A binder for the bacterial ribosomal silencing factor RsfS has to cover a surface of mixed chemistry. Aromatic and aliphatic side chains lie exposed on its strands, helices and loops, interspersed with hydroxyls, backbone groups and charges. The problem is to bury the greasy parts without leaving their polar neighbours short of partners.

Target sequence: MLEGLELARKIAELILEKKGQDVIIQDLRKVTSMTDFFVICSVDVDVQAKAIMDHIKDQLIFQSIKPWHTEGNSRSSWILLDFVDVVVHIFKQESRFFYGLERLWGDAQVIEIREENDTAGTHTSSSQKGI

Starting binder, a 94-residue miniprotein: NKKEEEEEEEQRKGDLQTISYFTKWLKRGLRKVQKQKKTASGEELKKLEKEEKQLENVLKELEKKVGKDFKEILKKVEKEVEEEEEEEEEEEEQ

Computed backbone of the complex, before any changes:
């Protein structure tokens, strides 16, 4: 039921709810057969990483969705949640920059996921797209 | 900048479990693509060849970033993936 892009967007939403930063979805469907989407975000501290991991798992249980595999824990600089068709990467910011994972599939389309406040942070609807 | 290099190396070492899983994920995918190429033709073959090259490039880039520890990770992962592939081939033949 919840799968593919809808699953990836739901996960991105859950990450934002727990203050995950620089959230993107990479659409890999035309680039590789290994998975459909990456969801990538940054965290500053272990407590934030744990909150995000727990929130994703707790909320997706209501959709009967569990990760196939989890690698890393809240202390890790790179956490991976493998949902088969969607793979989630939670990085400390330094590790995200260092590995540059999102650039390795450079042909993939990227969807930046931002809170509405971020897109409306200029406080006018015309500036939202006009800068 | 020697201090930045030391900090980056320590960070990489803390990531080794995730790196190992991701490397195995990549190698399984690469082996699957290579097996699929054996029976593919035309447009399907072109897509598989492009995917194979991309996966090989990702593994090369990961090796550059991880450094010396990656060789040991890759050796172990390659052995595990080869054993999995051999077991699958034996089951298919029976």

All structures here are computed, and every verdict on binding comes from a prediction of the interface, with nothing measured. Edits always refer to the binder, and each mutant is built on and compared with the working design, the best so far.

At the start, the binder's first helix lays Thr18, Ile19 and Phe22 against target Trp78, with Phe22 also reaching Phe38, Leu80, His89, Leu101 and Trp105 of the target. The second helix runs from the target's Thr32–Met34 loop, past Trp105 and Leu104, to Phe98 and Tyr99.

The first mutant, E4K+Q17E+K65A, is about as likely to bind as the starting design, by the model. In the second helix, Ala65 still touches target Phe98 and Tyr99 but loses the lysine's hydrogen bond to the Phe98 backbone. Binder Glu17 brings a like charge near target Glu71, and position 4 makes no steady contact. Neither apparent liability shows in the net result.

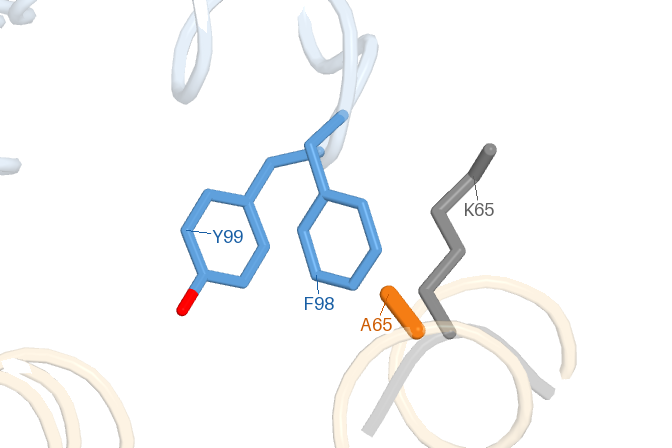
K65A beside target Phe98 and Tyr99, with the old side chain in gray, the new one in orange and target residues in blue. The close-ups each come from a single predicted structure, whose polar contacts are dashed; the text follows the consensus of the predictions, so the two can differ.

W25V+G29K leaves the predicted chance of binding much the same. In the first helix, Trp25 spans target Met34, Thr35, Phe38 and Trp105, whereas valine reaches only Met34. Binder Lys29 adds a hydrogen bond to target Ser33 and packing on Ser33 and Met34, which may offset the lost ring.

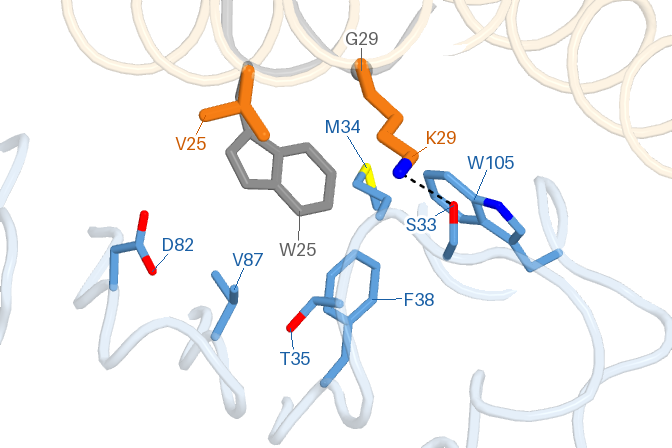
W25V and G29K near target Ser33, Met34, Thr35, Phe38 and Trp105.

With E8A+K50F, the model again sees no real difference. Position 8 has no steady partner, while the second helix trades the salt bridge between Lys50 and target Asp107 for a glancing phenylalanine contact. That ion pair appears dispensable, as solvent-exposed ones often are.

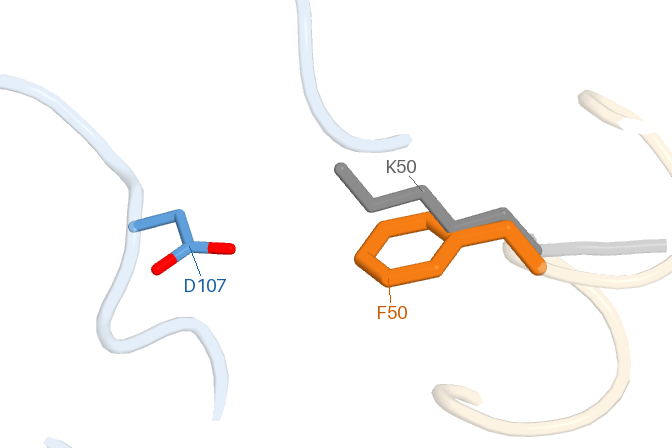
K50F next to target Asp107.

Y21W+K65R is neither more nor less likely to bind in the prediction. Binder Trp21 covers target His69, Glu71 and Leu80 as the tyrosine does, but hydrogen bonds to His69 instead of Asp82. Binder Arg65 gains a bond to the target's Tyr99 backbone while approaching the like charge of Arg103. Gains and losses may simply balance.

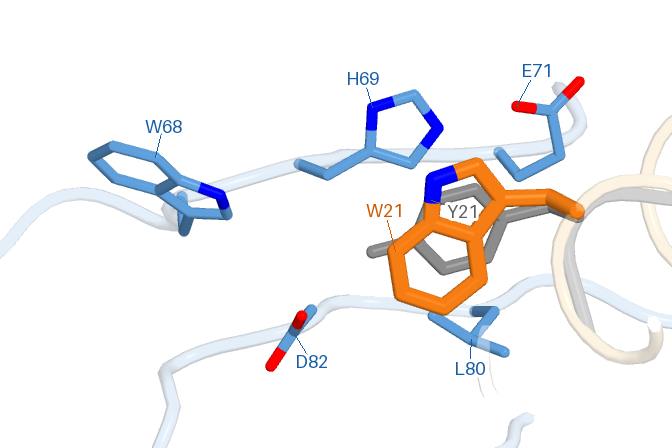
Y21W among target Trp68, His69, Glu71, Leu80 and Asp82.

The model rates R12F+E51L less likely to bind. Position 12 has no steady contact in either form, which points to position 51 in the second helix. Glutamate there hydrogen bonds to target Thr32 and Ser33, including the Ser33 backbone, whereas leucine merely rests on Thr32. The loop probably needs a polar partner. Binder Phe22 also loses touch with target Trp105.

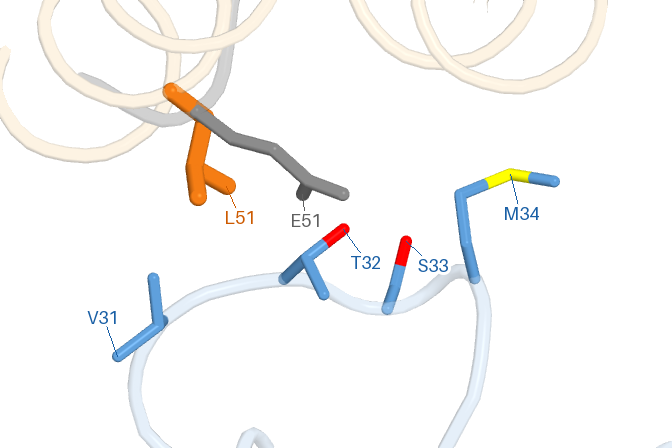
E51L at the target loop from Val31 to Met34.

Binding also becomes less likely, by the model, with Q17K+W25I+L26W in the first helix. Lys17 touches target Glu71 without forming a salt bridge. Binder Trp26 reaches target Met34, Phe38 and Trp105, but Ile25 only grazes the surface. Moving the tryptophan along by one position may not replace its original fit, although the earlier valine mutant shows that losing Trp25 is not always costly.

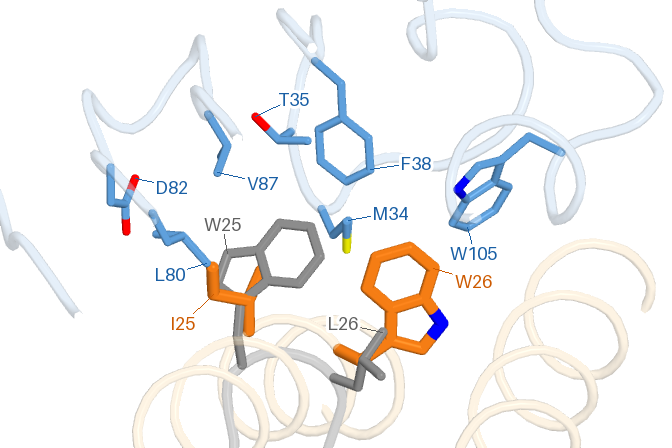
W25I and L26W facing target Met34, Thr35, Phe38 and Trp105.

Q11F+E61D makes no appreciable difference to the prediction. Binder position 11 swaps a faint contact with target Ser77 for an equally faint one with Tyr99, so the new ring finds little to bury. In the second helix, the shorter Asp61 still meets target Leu104.

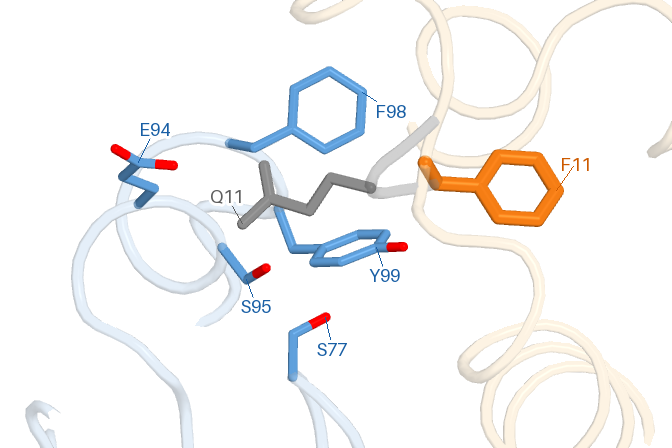
Q11F near target Ser77, Phe98 and Tyr99.

For D15I+Q54F, the modelled likelihood of binding holds level. Binder Ile15 settles on target Trp78 and Tyr99, which the aspartate only brushes, and binder Phe54 adds target Val31 to the existing Trp105 contact. Meanwhile binder Gln17 leaves target Glu71, and Leu55 shifts from target Met34 to Trp105. The added nonpolar contact brings no net benefit.

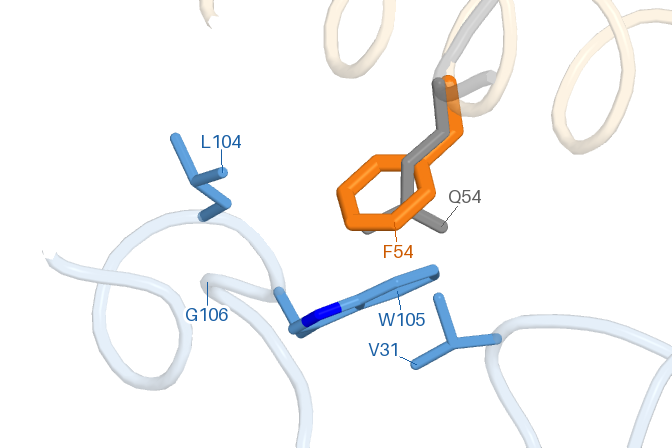
Q54F near target Val31, Leu104 and Trp105.

D15Y+T18V+I19V likewise comes out about as likely to bind in the model. In the first helix, Val18 keeps the threonine's packing on target Trp78 and Leu80 but cannot hydrogen bond to the Trp78 backbone. Binder Val19 falls short of target Tyr99, which binder Tyr15 and Leu62 now cover, perhaps compensating. None of the mutants so far replaces the starting design.

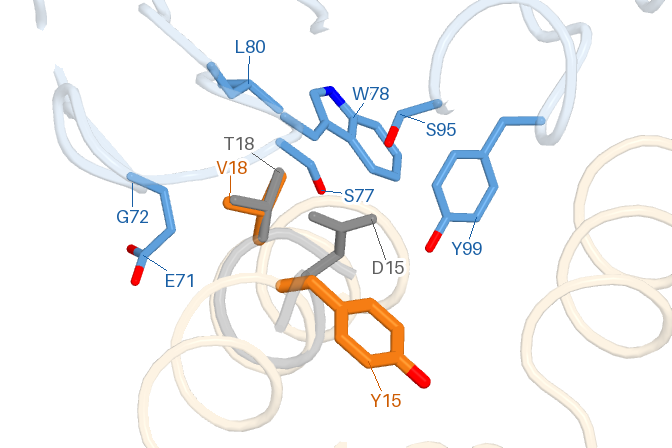
T18V and D15Y around target Glu71, Trp78, Leu80 and Tyr99.

Q54L+L55Y, in the second helix, is more likely to bind by the model and becomes the working design. Leu54 touches target Val31 as well as Trp105. Binder Tyr55 keeps the leucine's contact with target Met34 and adds packing and a hydrogen bond to Thr32, which binder Glu51 no longer bonds to. Tyrosine plausibly suits this loop by offering a ring to the methionine and a hydroxyl to the threonine. Phe54 reached Val31 earlier without a net gain, which hints at a role for Tyr55, but neither edit is tested alone.

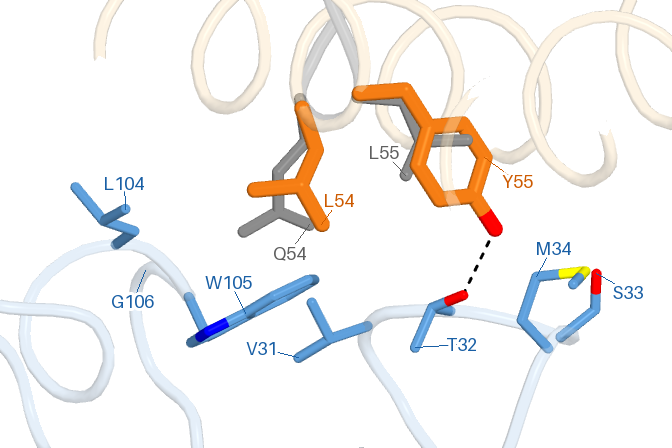
Q54L and L55Y against target Val31, Thr32, Met34 and Trp105.

Adding G14A+K27Y+E85V makes predicted binding more likely again, and all three edits are carried forward. Only Ala14, in the first helix, gains a contact, setting its methyl group against target Ser76. Alanine also favors a helix more than glycine does. Binder positions 27 and 85, the latter in the third helix, have no steady target contact, though indirect effects cannot be excluded.

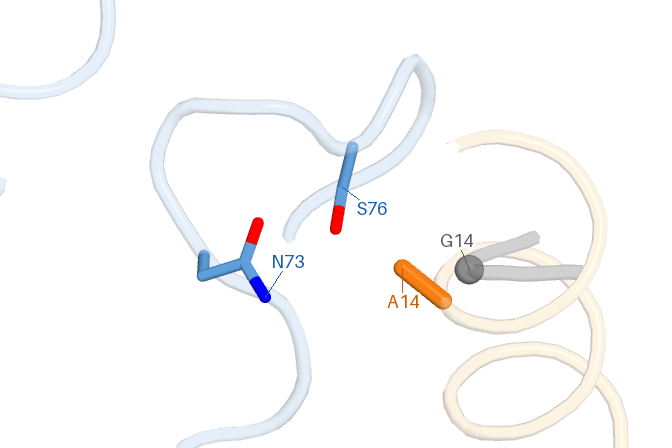
G14A beside target Asn73 and Ser76.

Y55F+E61D+K65F is less likely to bind than this new working design, according to the model. Binder Phe55 stays on target Thr32 and Met34 and reaches Trp105, but has no hydroxyl for Thr32, and binder Glu51 switches a hydrogen bond from Ser33 to Thr32. Binder Phe65 loses the bond to the target's Phe98 backbone. Since earlier mutants tolerate both that loss and Asp61, the missing hydroxyl is the likeliest cause, though the bulky ring at 65 could contribute.

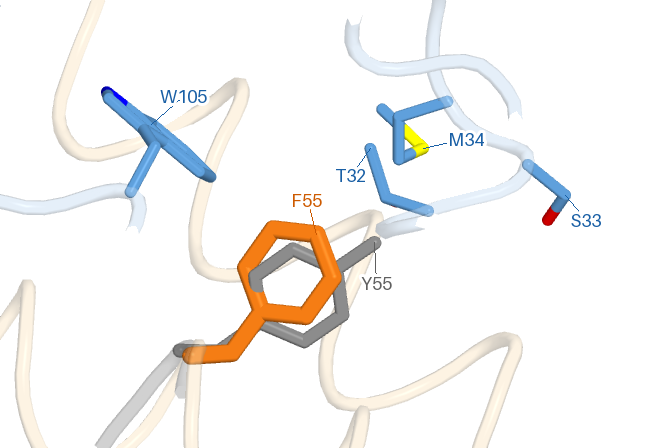
Y55F near target Thr32, Ser33, Met34 and Trp105.

The predicted odds stay put with L59I+E80Q. These conservative edits, in the second and third helices, make no steady contact with the target before or after, and they are not kept.

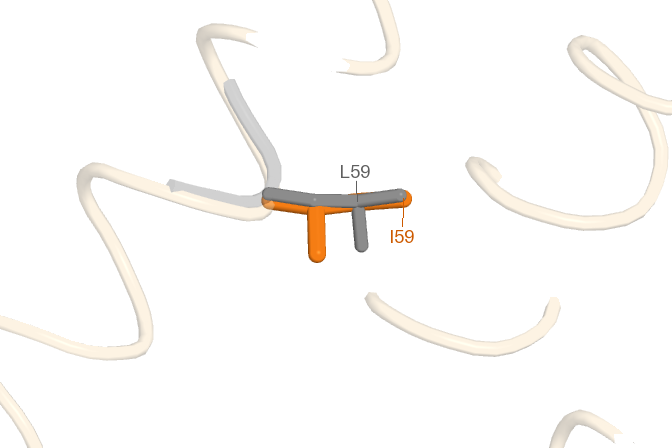
L59I, with no target residue close enough to be drawn.

E10S+E51H lowers the modelled likelihood of binding. In the first helix, Ser10 gives up the glutamate's salt bridge to target Arg75. Binder His51 abandons the hydrogen bonds to target Ser33 in favor of the Lys30 backbone and a contact with Val31, and binder Tyr55 no longer packs on Thr32. Either lost carboxylate could be responsible, but the result agrees with the earlier leucine at 51.

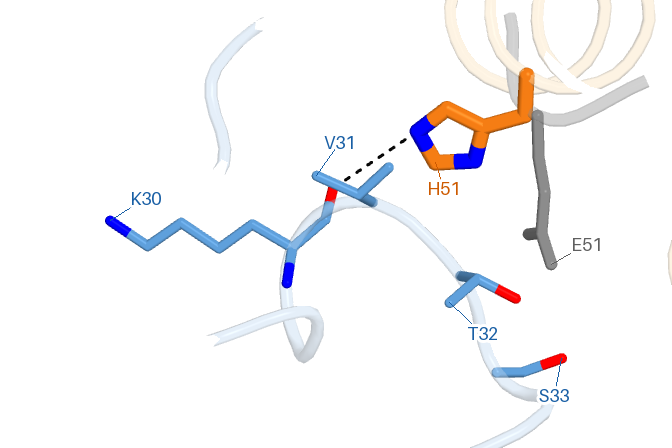
E51H beside target Lys30, Val31, Thr32 and Ser33.

By the model, L26K+V58A is far less likely to bind. Val58, in the second helix, sits on target Leu104 and Trp105, whereas alanine scarcely reaches Leu104. Binder Lys26 presses on Trp105, bringing a charge to a nonpolar patch. The disturbance spreads to the first helix, where Phe22 loses target Trp105, Thr18 loses Leu80 and Asp15 loses its bond to the Trp78 backbone. A cavity and a partly buried charge are both plausible causes.

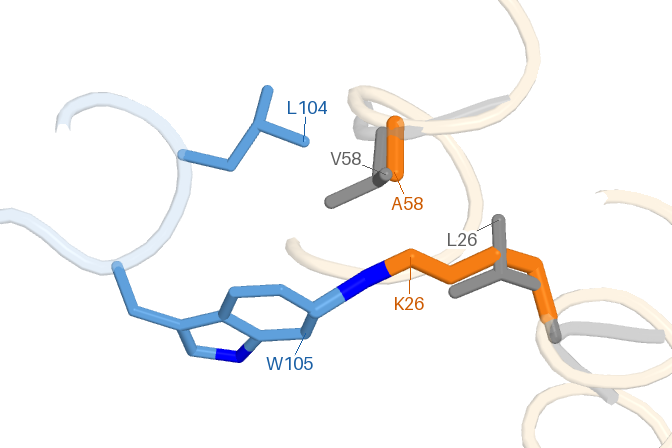
V58A and L26K at target Leu104 and Trp105.

E10L+R28K+E51R also makes binding much less likely in the prediction, and the binder adopts a different pose. Leu10 has no steady contact in place of the salt bridge to target Arg75, and binder position 28 stays marginal. Binder Arg51 ends up on target Trp68 and Val84, away from Ser33. Removing both carboxylates, one by charge reversal, may undo the polar pairings that position the helices.

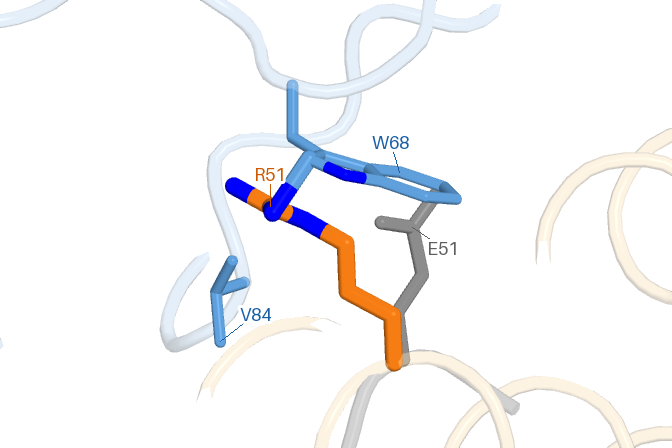
E51R with target Trp68 and Val84, the old binder laid onto the new pose.

The best design overall carries G14A+K27Y+Q54L+L55Y+E85V. The model places it confidently on the target and finds it more likely to bind than the start.

Final sequence: NKKEEEEEEEQRKADLQTISYFTKWLYRGLRKVQKQKKTASGEELKKLEKEEKLYENVLKELEKKVGKDFKEILKKVEKEVEEEVEEEEEEEEQ

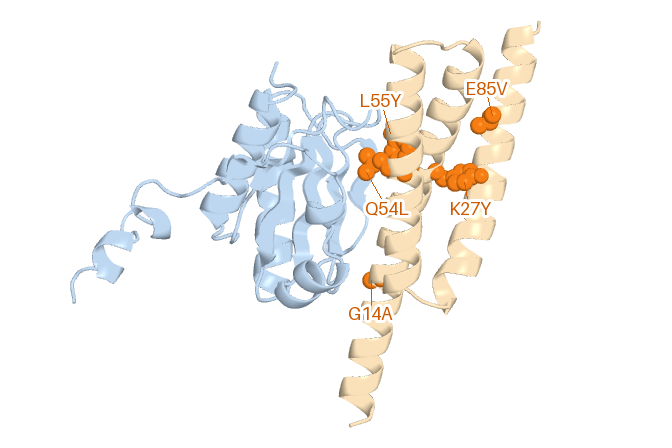
The final complex, with the target in pale blue, the binder in pale orange and side chains that differ from the start as orange spheres.

The predictions favor a nonpolar centre held in place by polar contacts. In that centre, binder Phe22, never itself varied, lies among target Phe38, Trp78, Leu80 and Trp105, with Thr18, Ile19, Tyr21 and Trp25 around it. Aliphatic side chains at binder positions 54 and 58 cover target Val31, Leu104 and Trp105. At the edges, the preferred set is Glu51 for target Ser33, Tyr55 for Thr32 and Met34, Ala14 for Ser76 and Glu10 for Arg75, with the caveat that none is changed in isolation.

The changes to avoid, on these predictions, are replacing the carboxylate at binder position 51, removing the hydroxyl at 55, moving the tryptophan from 25 to 26, and shrinking 58 while putting a charge at 26. Binder positions 11, 15, 50 and 61 look permissive, but extra hydrophobic bulk at the rim shows no reliable benefit.